# Minibinder variants against the Nitrososphaerota SUF system NifU family Fe-S cluster assembly protein

Target sequence: MSEDIYKEIILDHYRNPKNKGRLSDAEISAQDNNPVCGDQLSIDIKLEDDVVSDIKFDGEGCAISQSSASILTEMLMGKTVDELSKFTKDELLEELGTPSLGPARIKCALLSLKVLKIGTYQYLGAKLPSDSDSDSDSDSDSDSDSDN

Starting binder: SRLLARMKIRHLVSDFFRIMREFKIPKADRKEFIKEARGVLKAVMKDLKEAERLAKRLEKRLKRIAKRKGNSEFDKEMKEFIKKLREKLKEAQ

Structure prediction before any mutation:
Amino acid sequence: MSEDIYKEIILDHYRNPKNKGRLSDAEISAQDNNPVCGDQLSIDIKLEDDVVSDIKFDGEGCAISQSSASILTEMLMGKTVDELSKFTKDELLEELGTPSLGPARIKCALLSLKVLKIGTYQYLGAKLPSDSDSDSDSDSDSDSDSDN
Amino acid sequence: SRLLARMKIRHLVSDFFRIMREFKIPKADRKEFIKEARGVLKAVMKDLKEAERLAKRLEKRLKRIAKRKGNSEFDKEMKEFIKKLREKLKEAQ
Repeated sequence: MSEDIYKEIILDHYRNPKNKGRLSDAEISAQDNNPVCGDQLSIDIKLEDDVVSDIKFDGEGCAISQSSASILTEMLMGKTVDELSKFTKDELLEELGTPSLGPARIKCALLSLKVLKIGTYQYLGAKLPSDSDSDSDSDSDSDSDSDN
Repeated sequence: SRLLARMKIRHLVSDFFRIMREFKIPKADRKEFIKEARGVLKAVMKDLKEAERLAKRLEKRLKRIAKRKGNSEFDKEMKEFIKKLREKLKEAQ
């Protein structure tokens, strides 16, 4: 019963994807592929003050990977980048009706989240001072000068 | 079913969030909209009377936002969203 409803949800998102396409000039843009399924996926996200103001996905793949991306992009509207970085696979898999997905199908379902995480962490890393190591102060300094 | 209704409501919410951005509704109002809309979505799965109560609260917020915006095209979009939200909540029953 509930399994059939989740199939209907997946087919609706596959046949009528929400947010399919690309965004030009997005603050977050990432892509990846899954060689097990042969799927390819990109996600583009526009941000206003680190809040998702628009999001799109594109690619080719099986119904599970495409519908997962369509569902995920709807879930992420209006979230902060910090919330994107903390978004869990369990949150996404619950929406897909996970109790019967086998390992290969779970990997297809999680491609969208993988792409999201790649893009989110690249964005967060680009906002940090570039490697604190670049200022290698072997810290030592040792000295504190307490000249005393 | 409740799952199908929640899916359709999530579609409406996602579309309307984009509409609010296109009409330049203030960021704070858009953030409150999405927070309250998520509350409706969660309630659809658990308690439809609570979902209806939260939806009426959301409708009142949207009417205040639309009054401040003062734009007849946004009013039309808001009224259509409210109408469709009510329809999808009835389908969940």

All structures and outcomes here were computed, not measured in an assay.

## Lys27Thr + Lys31Arg

In the binder's second helix, Lys27 lay against target Glu48 and paired with Asp49, while Lys31 had no stable partner. The prediction was a probable gain in affinity, and this variant became the parent sequence. Thr27 hydrogen-bonded to target Glu48, both new residues touched Val51, and Arg31 reached Glu83 and the Gly78 backbone. Arginine's branched, charged tip may have helped, though neither mutation was tested alone.

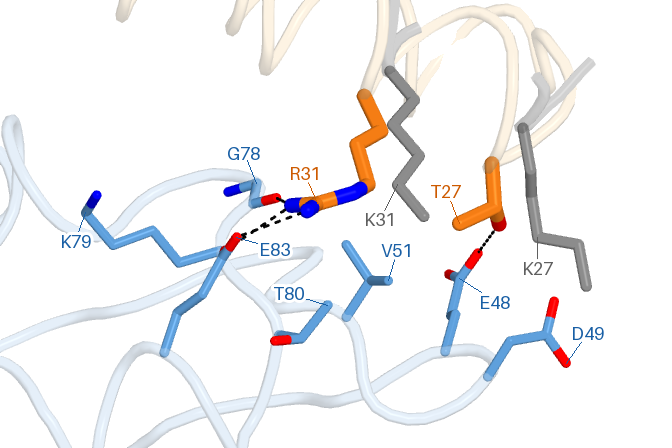
Lys27Thr + Lys31Arg near target Glu48, Val51, Gly78 and Glu83, with old side chains gray, new ones orange and target residues blue. In every panel, a dashed line is a polar contact in that particular model; only those that persist from model to model count as bonds in the text.

## His11Arg

His11, in the first helix, touched target His13 and Lys18 and hydrogen-bonded to Glu74. The variant was predicted to underperform the parent sequence and was dropped. Arg11 formed salt bridges with target Asp12 and Glu74, but binder Arg31 and Ile34 lost contacts with Gly78, possibly offsetting that gain.

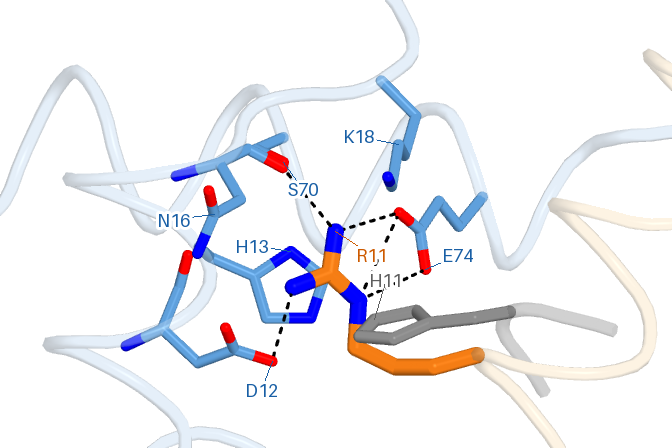
His11Arg near target Asp12, His13 and Glu74.

## Ser1Thr + Ile34Leu

Terminal Ser1 grazed target Ile5, and Ile34, in the second helix, rested on Gly78. The pair greatly weakened predicted binding and was discarded. Thr1 changed little, whereas Leu34 moved to target Met77 and binder Phe17 lost Gly78. Leucine may have fitted this loop poorly, but its effect was not isolated.

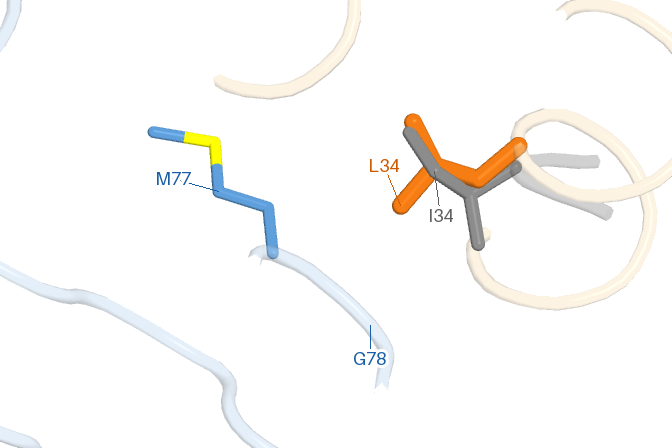
Ile34Leu near target Met77 and Gly78.

## Met7Gln + Arg38Ile

Met7, in the first helix, touched target Ile9 and Asp12; Arg38, in the second, hydrogen-bonded to the backbone of Glu74, Met75 and Met77. The variant showed much poorer modelled binding and was not kept. The binder docked differently, with Gln7 unengaged and Ile38 against target Glu48, Val51 and Ser53. Either mutation could have unseated it.

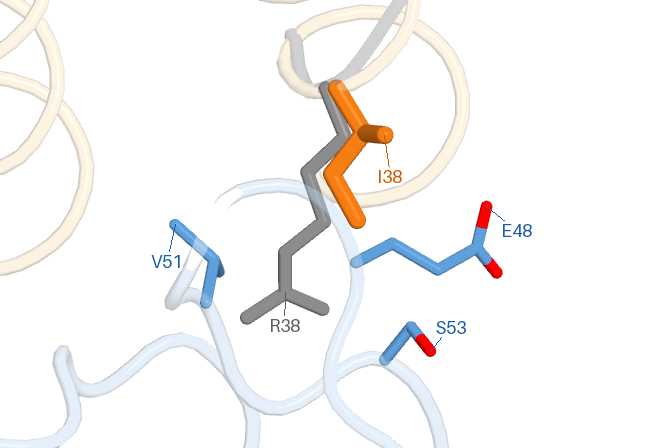
Arg38Ile near target Glu48, Val51 and Ser53, with the old binder laid onto the new pose.

## Arg38Met

Besides its backbone hydrogen bonds, Arg38 touched target Met75 and sat near the like-charged Lys79. The computed verdict was a large loss in affinity, so arginine stayed. Met38 found no lasting partner, and binder Thr27 lost its bond to target Glu48. A nonpolar side chain probably suited this polar patch poorly.

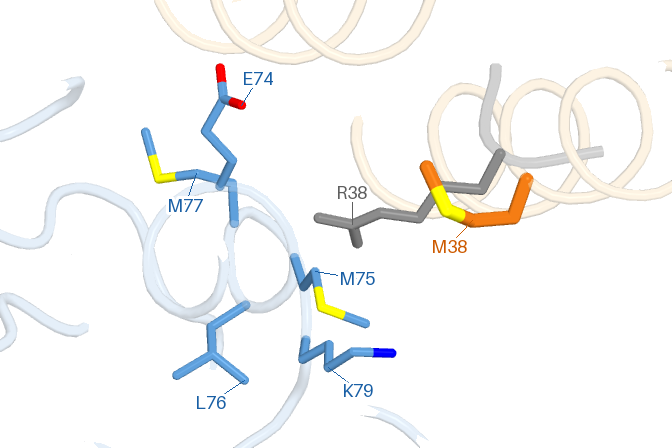
Arg38Met near target Glu74, Met75, Met77 and Lys79.

## Ile34Thr

Ile34 sat against target Gly78. The variant outperformed the parent sequence in the prediction and replaced it. Thr34 kept that contact and binder Arg31 gained target Thr80, although Arg38 lost its bonds to the Glu74 and Met75 backbone. A smaller, more polar side chain may have nestled better against the loop.

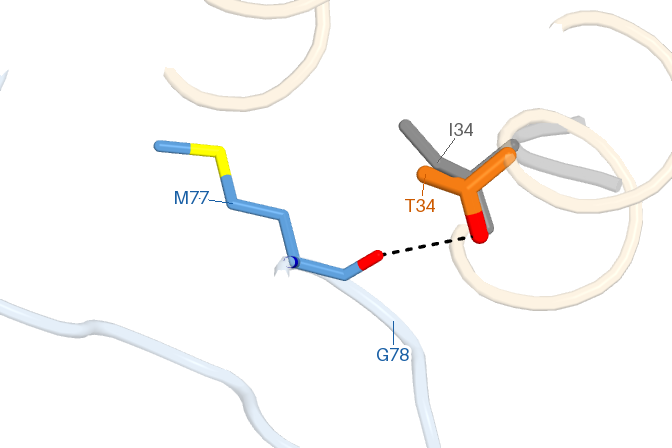
Ile34Thr near target Met77 and Gly78.

## Arg31Asp

Arg31 touched target Val51 and Thr80, bonded to the Gly78 backbone and paired with Glu83. Arg31Asp sharply weakened computed binding and was rejected. Asp31 retained only Val51, presumably because a short acid could neither donate the hydrogen bond nor complement Glu83.

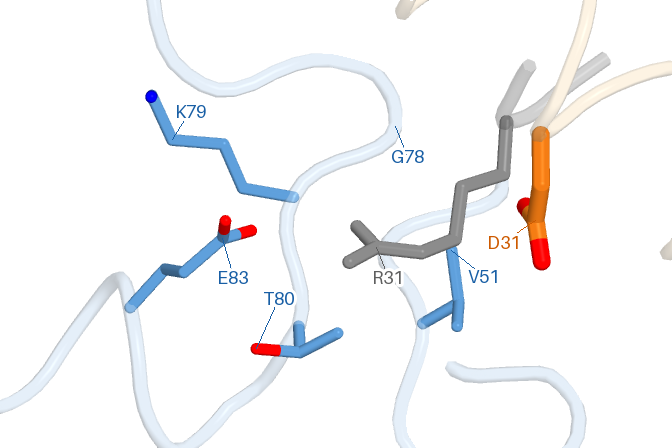
Arg31Asp near target Val51, Gly78, Thr80 and Glu83.

## Leu4Asn + Phe17Lys

In the first helix, Leu4 touched target Ile5 and Glu8, and Phe17 covered Ser53, Met77 and Gly78. The variant showed far poorer predicted binding and was set aside. It could not be placed reliably on the target, so its contacts were unknown. Removing two hydrophobic side chains was the likely cause, with their shares unresolved.

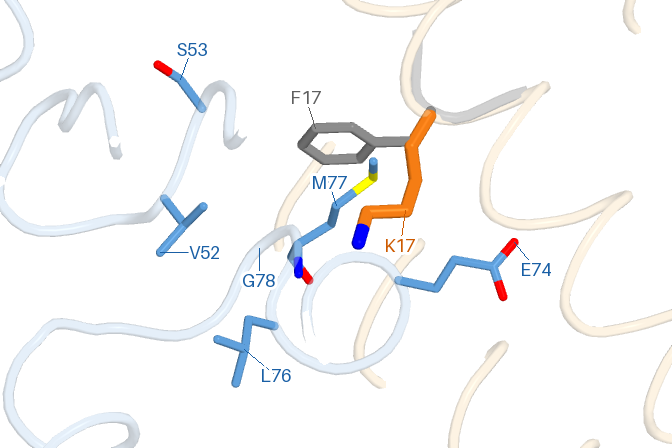
Phe17Lys near target Ser53, Met77 and Gly78, with the variant laid onto the earlier design's pose.

## Thr27Leu + Arg30Glu

Thr27 hydrogen-bonded to target Glu48 and touched Val51, while Arg30, a turn away, formed a salt bridge with Glu48. The prediction pointed to a large drop in affinity, and neither mutation was kept. Leu27 held Val51, but Glu30 had no regular contact. Target Glu48 thus lost both partners, plausibly explaining the drop.

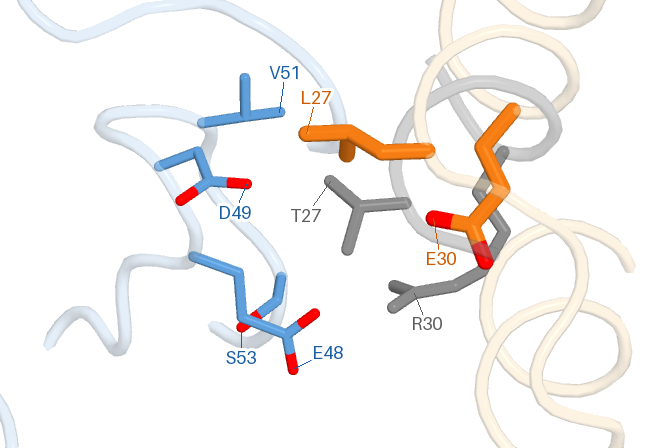
Thr27Leu + Arg30Glu near target Glu48 and Val51.

## Arg6Tyr + Arg18Asp

Along the first helix, Arg6 paired with target Glu95, and Arg18 bonded to Asn19 and paired with Asp54, close to Lys56. The variant was predicted to fall far short of the parent sequence and was dropped. The binder shifted, leaving Tyr6 on target Ile9 and Asp18 beside the like-charged Asp54. Lost salt bridges and repulsion probably both contributed.

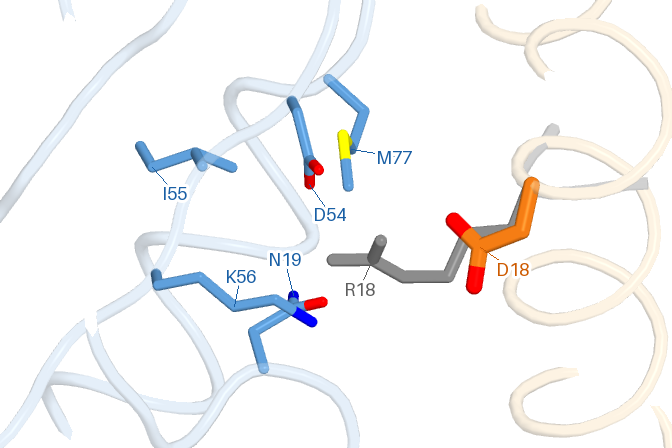
Arg18Asp near target Asn19, Asp54 and Lys56.

## Ser14Asn + Arg38Lys

Ser14, midway along the first helix, touched target Glu74 and Met77; Arg38 bonded to the Met77 backbone and lay against Lys79. The pair left predicted binding about unchanged, and the parent sequence stayed. Asn14 added a bond to the target's Glu74 backbone, and Lys38 bonded to that of Met75. Both swaps preserved polarity, perhaps explaining the tolerance.

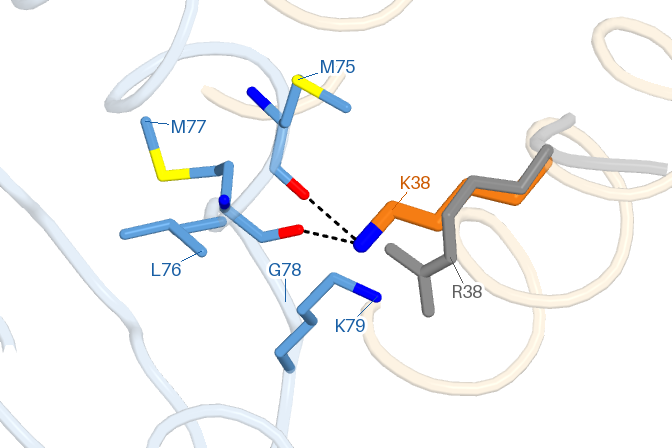
Arg38Lys near target Met75, Met77 and Lys79.

## His11Arg + Arg18His

His11 hydrogen-bonded to target Asp12 and Glu74 and touched His13 and Lys18; Arg18 engaged Asn19 and Asp54 near Lys56. The variant showed better modelled binding and became the parent sequence. Arg11 paired with both Asp12 and Glu74 and bonded to the Asp12 and Asn16 backbone. His18 kept Asn19 and touched Met77, giving up the Asp54 salt bridge but escaping repulsion from Lys56. Binder Asp15 also paired with target Lys18. His11Arg alone had fared worse, so its value apparently depended on His18, the intervening Ile34Thr, or both.

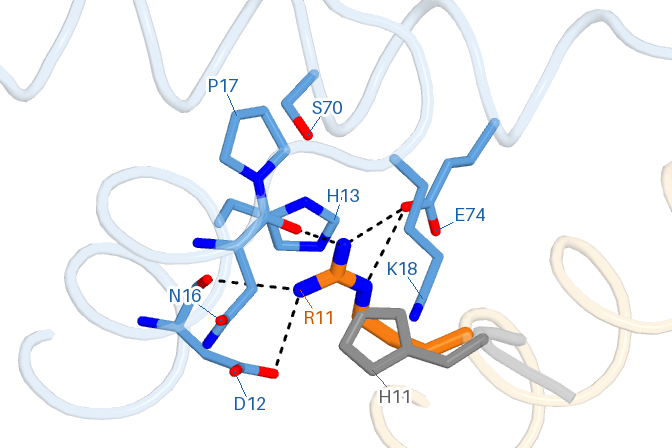
His11Arg near target Asp12, Asn16, Lys18 and Glu74.

## Arg10Gln + Arg31Asn

Arg10, in the first helix, touched target Met75 and paired with Glu95, while Arg31 engaged Val51, Gly78, Thr80 and Glu83. The computed result was a steep loss in affinity, so both arginines stayed. Gln10 kept Met75 and bonded to the Glu74 backbone; Asn31 kept only Val51. The neutral amides probably could not make up for the lost salt bridges.

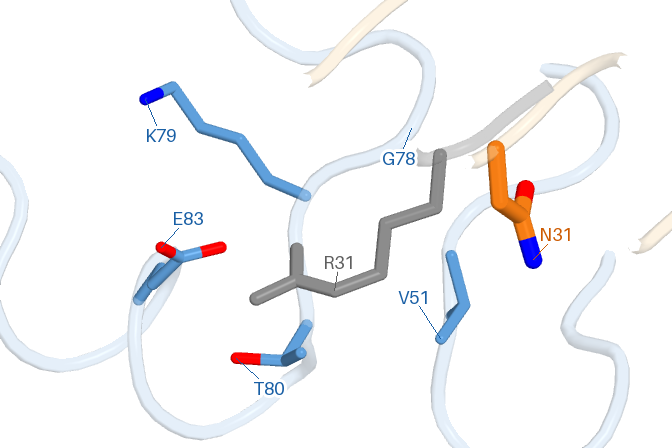
Arg31Asn near target Val51, Gly78, Thr80 and Glu83.

## Ser1Glu + Arg38Leu

Ser1 brushed target Ile5, and Arg38 contacted Lys79 and the Met77 backbone. The variant badly underperformed the parent sequence in the prediction and was discarded. Glu1 had no consistent partner, and Leu38 only skimmed Lys79. This echoed Arg38Met, suggesting another nonpolar mismatch, although Glu1 could have contributed.

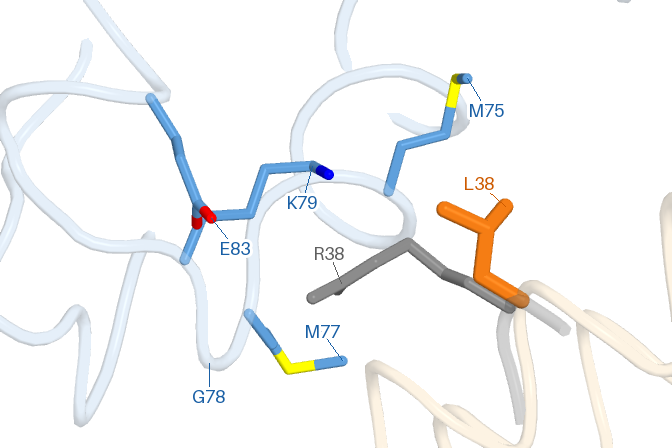
Arg38Leu near target Met77 and Lys79.

## Arg11Leu

Arg11 bridged target Asp12 and Glu74 and also contacted His13, Asn16 and Lys18. Arg11Leu greatly weakened predicted binding and was rejected. Leu11 touched only Lys18. Unlike histidine or arginine, leucine could not hydrogen-bond to the acids, which likely accounted for the loss.

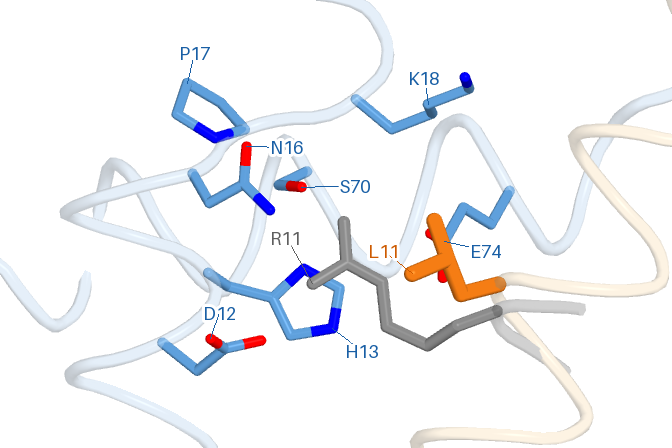
Arg11Leu near target Asp12, Lys18 and Glu74.

## Arg38Glu

Arg38 bonded to the target's Met77 backbone, at the price of sitting beside Lys79. The variant showed essentially unchanged computed binding and was not adopted. Glu38 exchanged that hydrogen bond for a salt bridge with Lys79. The two may have balanced, suggesting that this position needed a polar partner more than a particular charge.

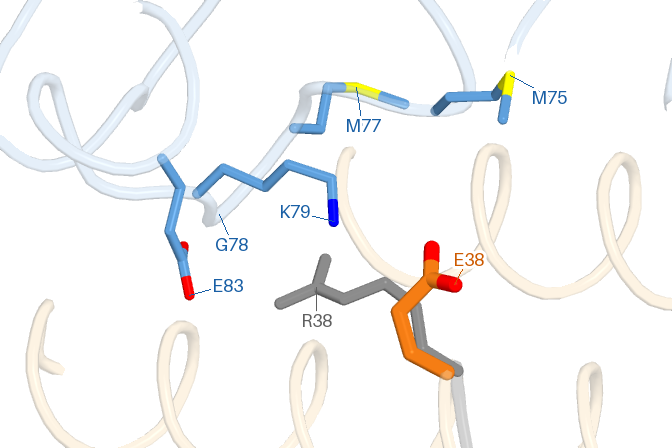
Arg38Glu near target Met77 and Lys79.

## Leu4Met

In this parent sequence, Leu4 made only glancing contact with target Glu8. The prediction was no real difference in affinity, and leucine stayed. Met4 rested on target Ile5, but one hydrophobic residue replacing another at the interface's edge apparently mattered little.

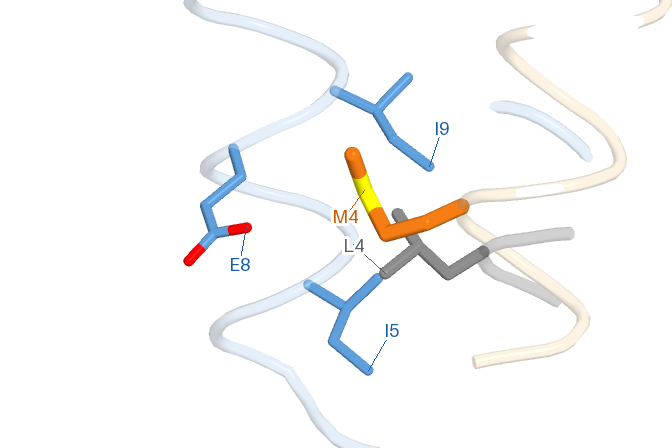
Leu4Met near target Ile5 and Glu8.

## Final design

The best design carried His11Arg + Arg18His + Lys27Thr + Lys31Arg + Ile34Thr. It was predicted to bind far better than the starting binder, with a confidently modelled interface.

Final binder: SRLLARMKIRRLVSDFFHIMREFKIPTADRREFTKEARGVLKAVMKDLKEAERLAKRLEKRLKRIAKRKGNSEFDKEMKEFIKKLREKLKEAQ

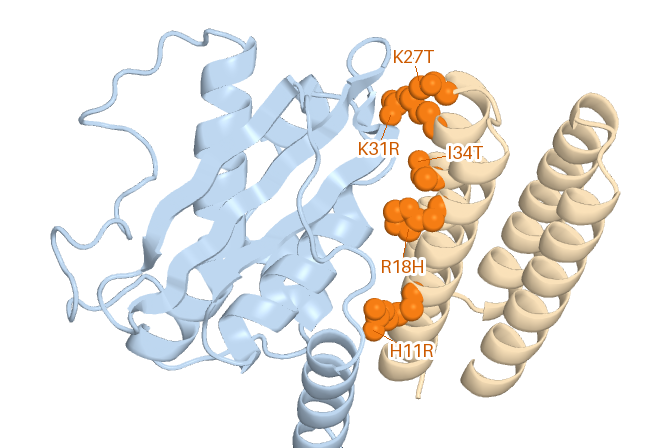
The final complex, with the target pale blue, the binder pale orange and side chains that differed from the start as orange spheres.

## What the target wants from a binder

The predictions favored basic side chains facing the target's acids. The clearest cases were binder Arg31, reaching Glu83 and Gly78, and Arg11, between Asp12 and Glu74, the latter favored only alongside His18 and Thr34. Paired mutations gave less direct support for Arg6 and Arg10 at target Glu95, Thr27 and Arg30 at Glu48, and the hydrophobic Phe17 over Ser53, Met77 and Gly78.

Against the target's Gly78 loop, the predictions favored a small threonine at binder position 34. Position 38 tolerated either charge, and position 4 accepted leucine or methionine. They argued against nonpolar residues at binder positions 11 and 38, an acid at 31 and, less certainly, acids at 18 and 30, which faced target Asp54 and Glu48.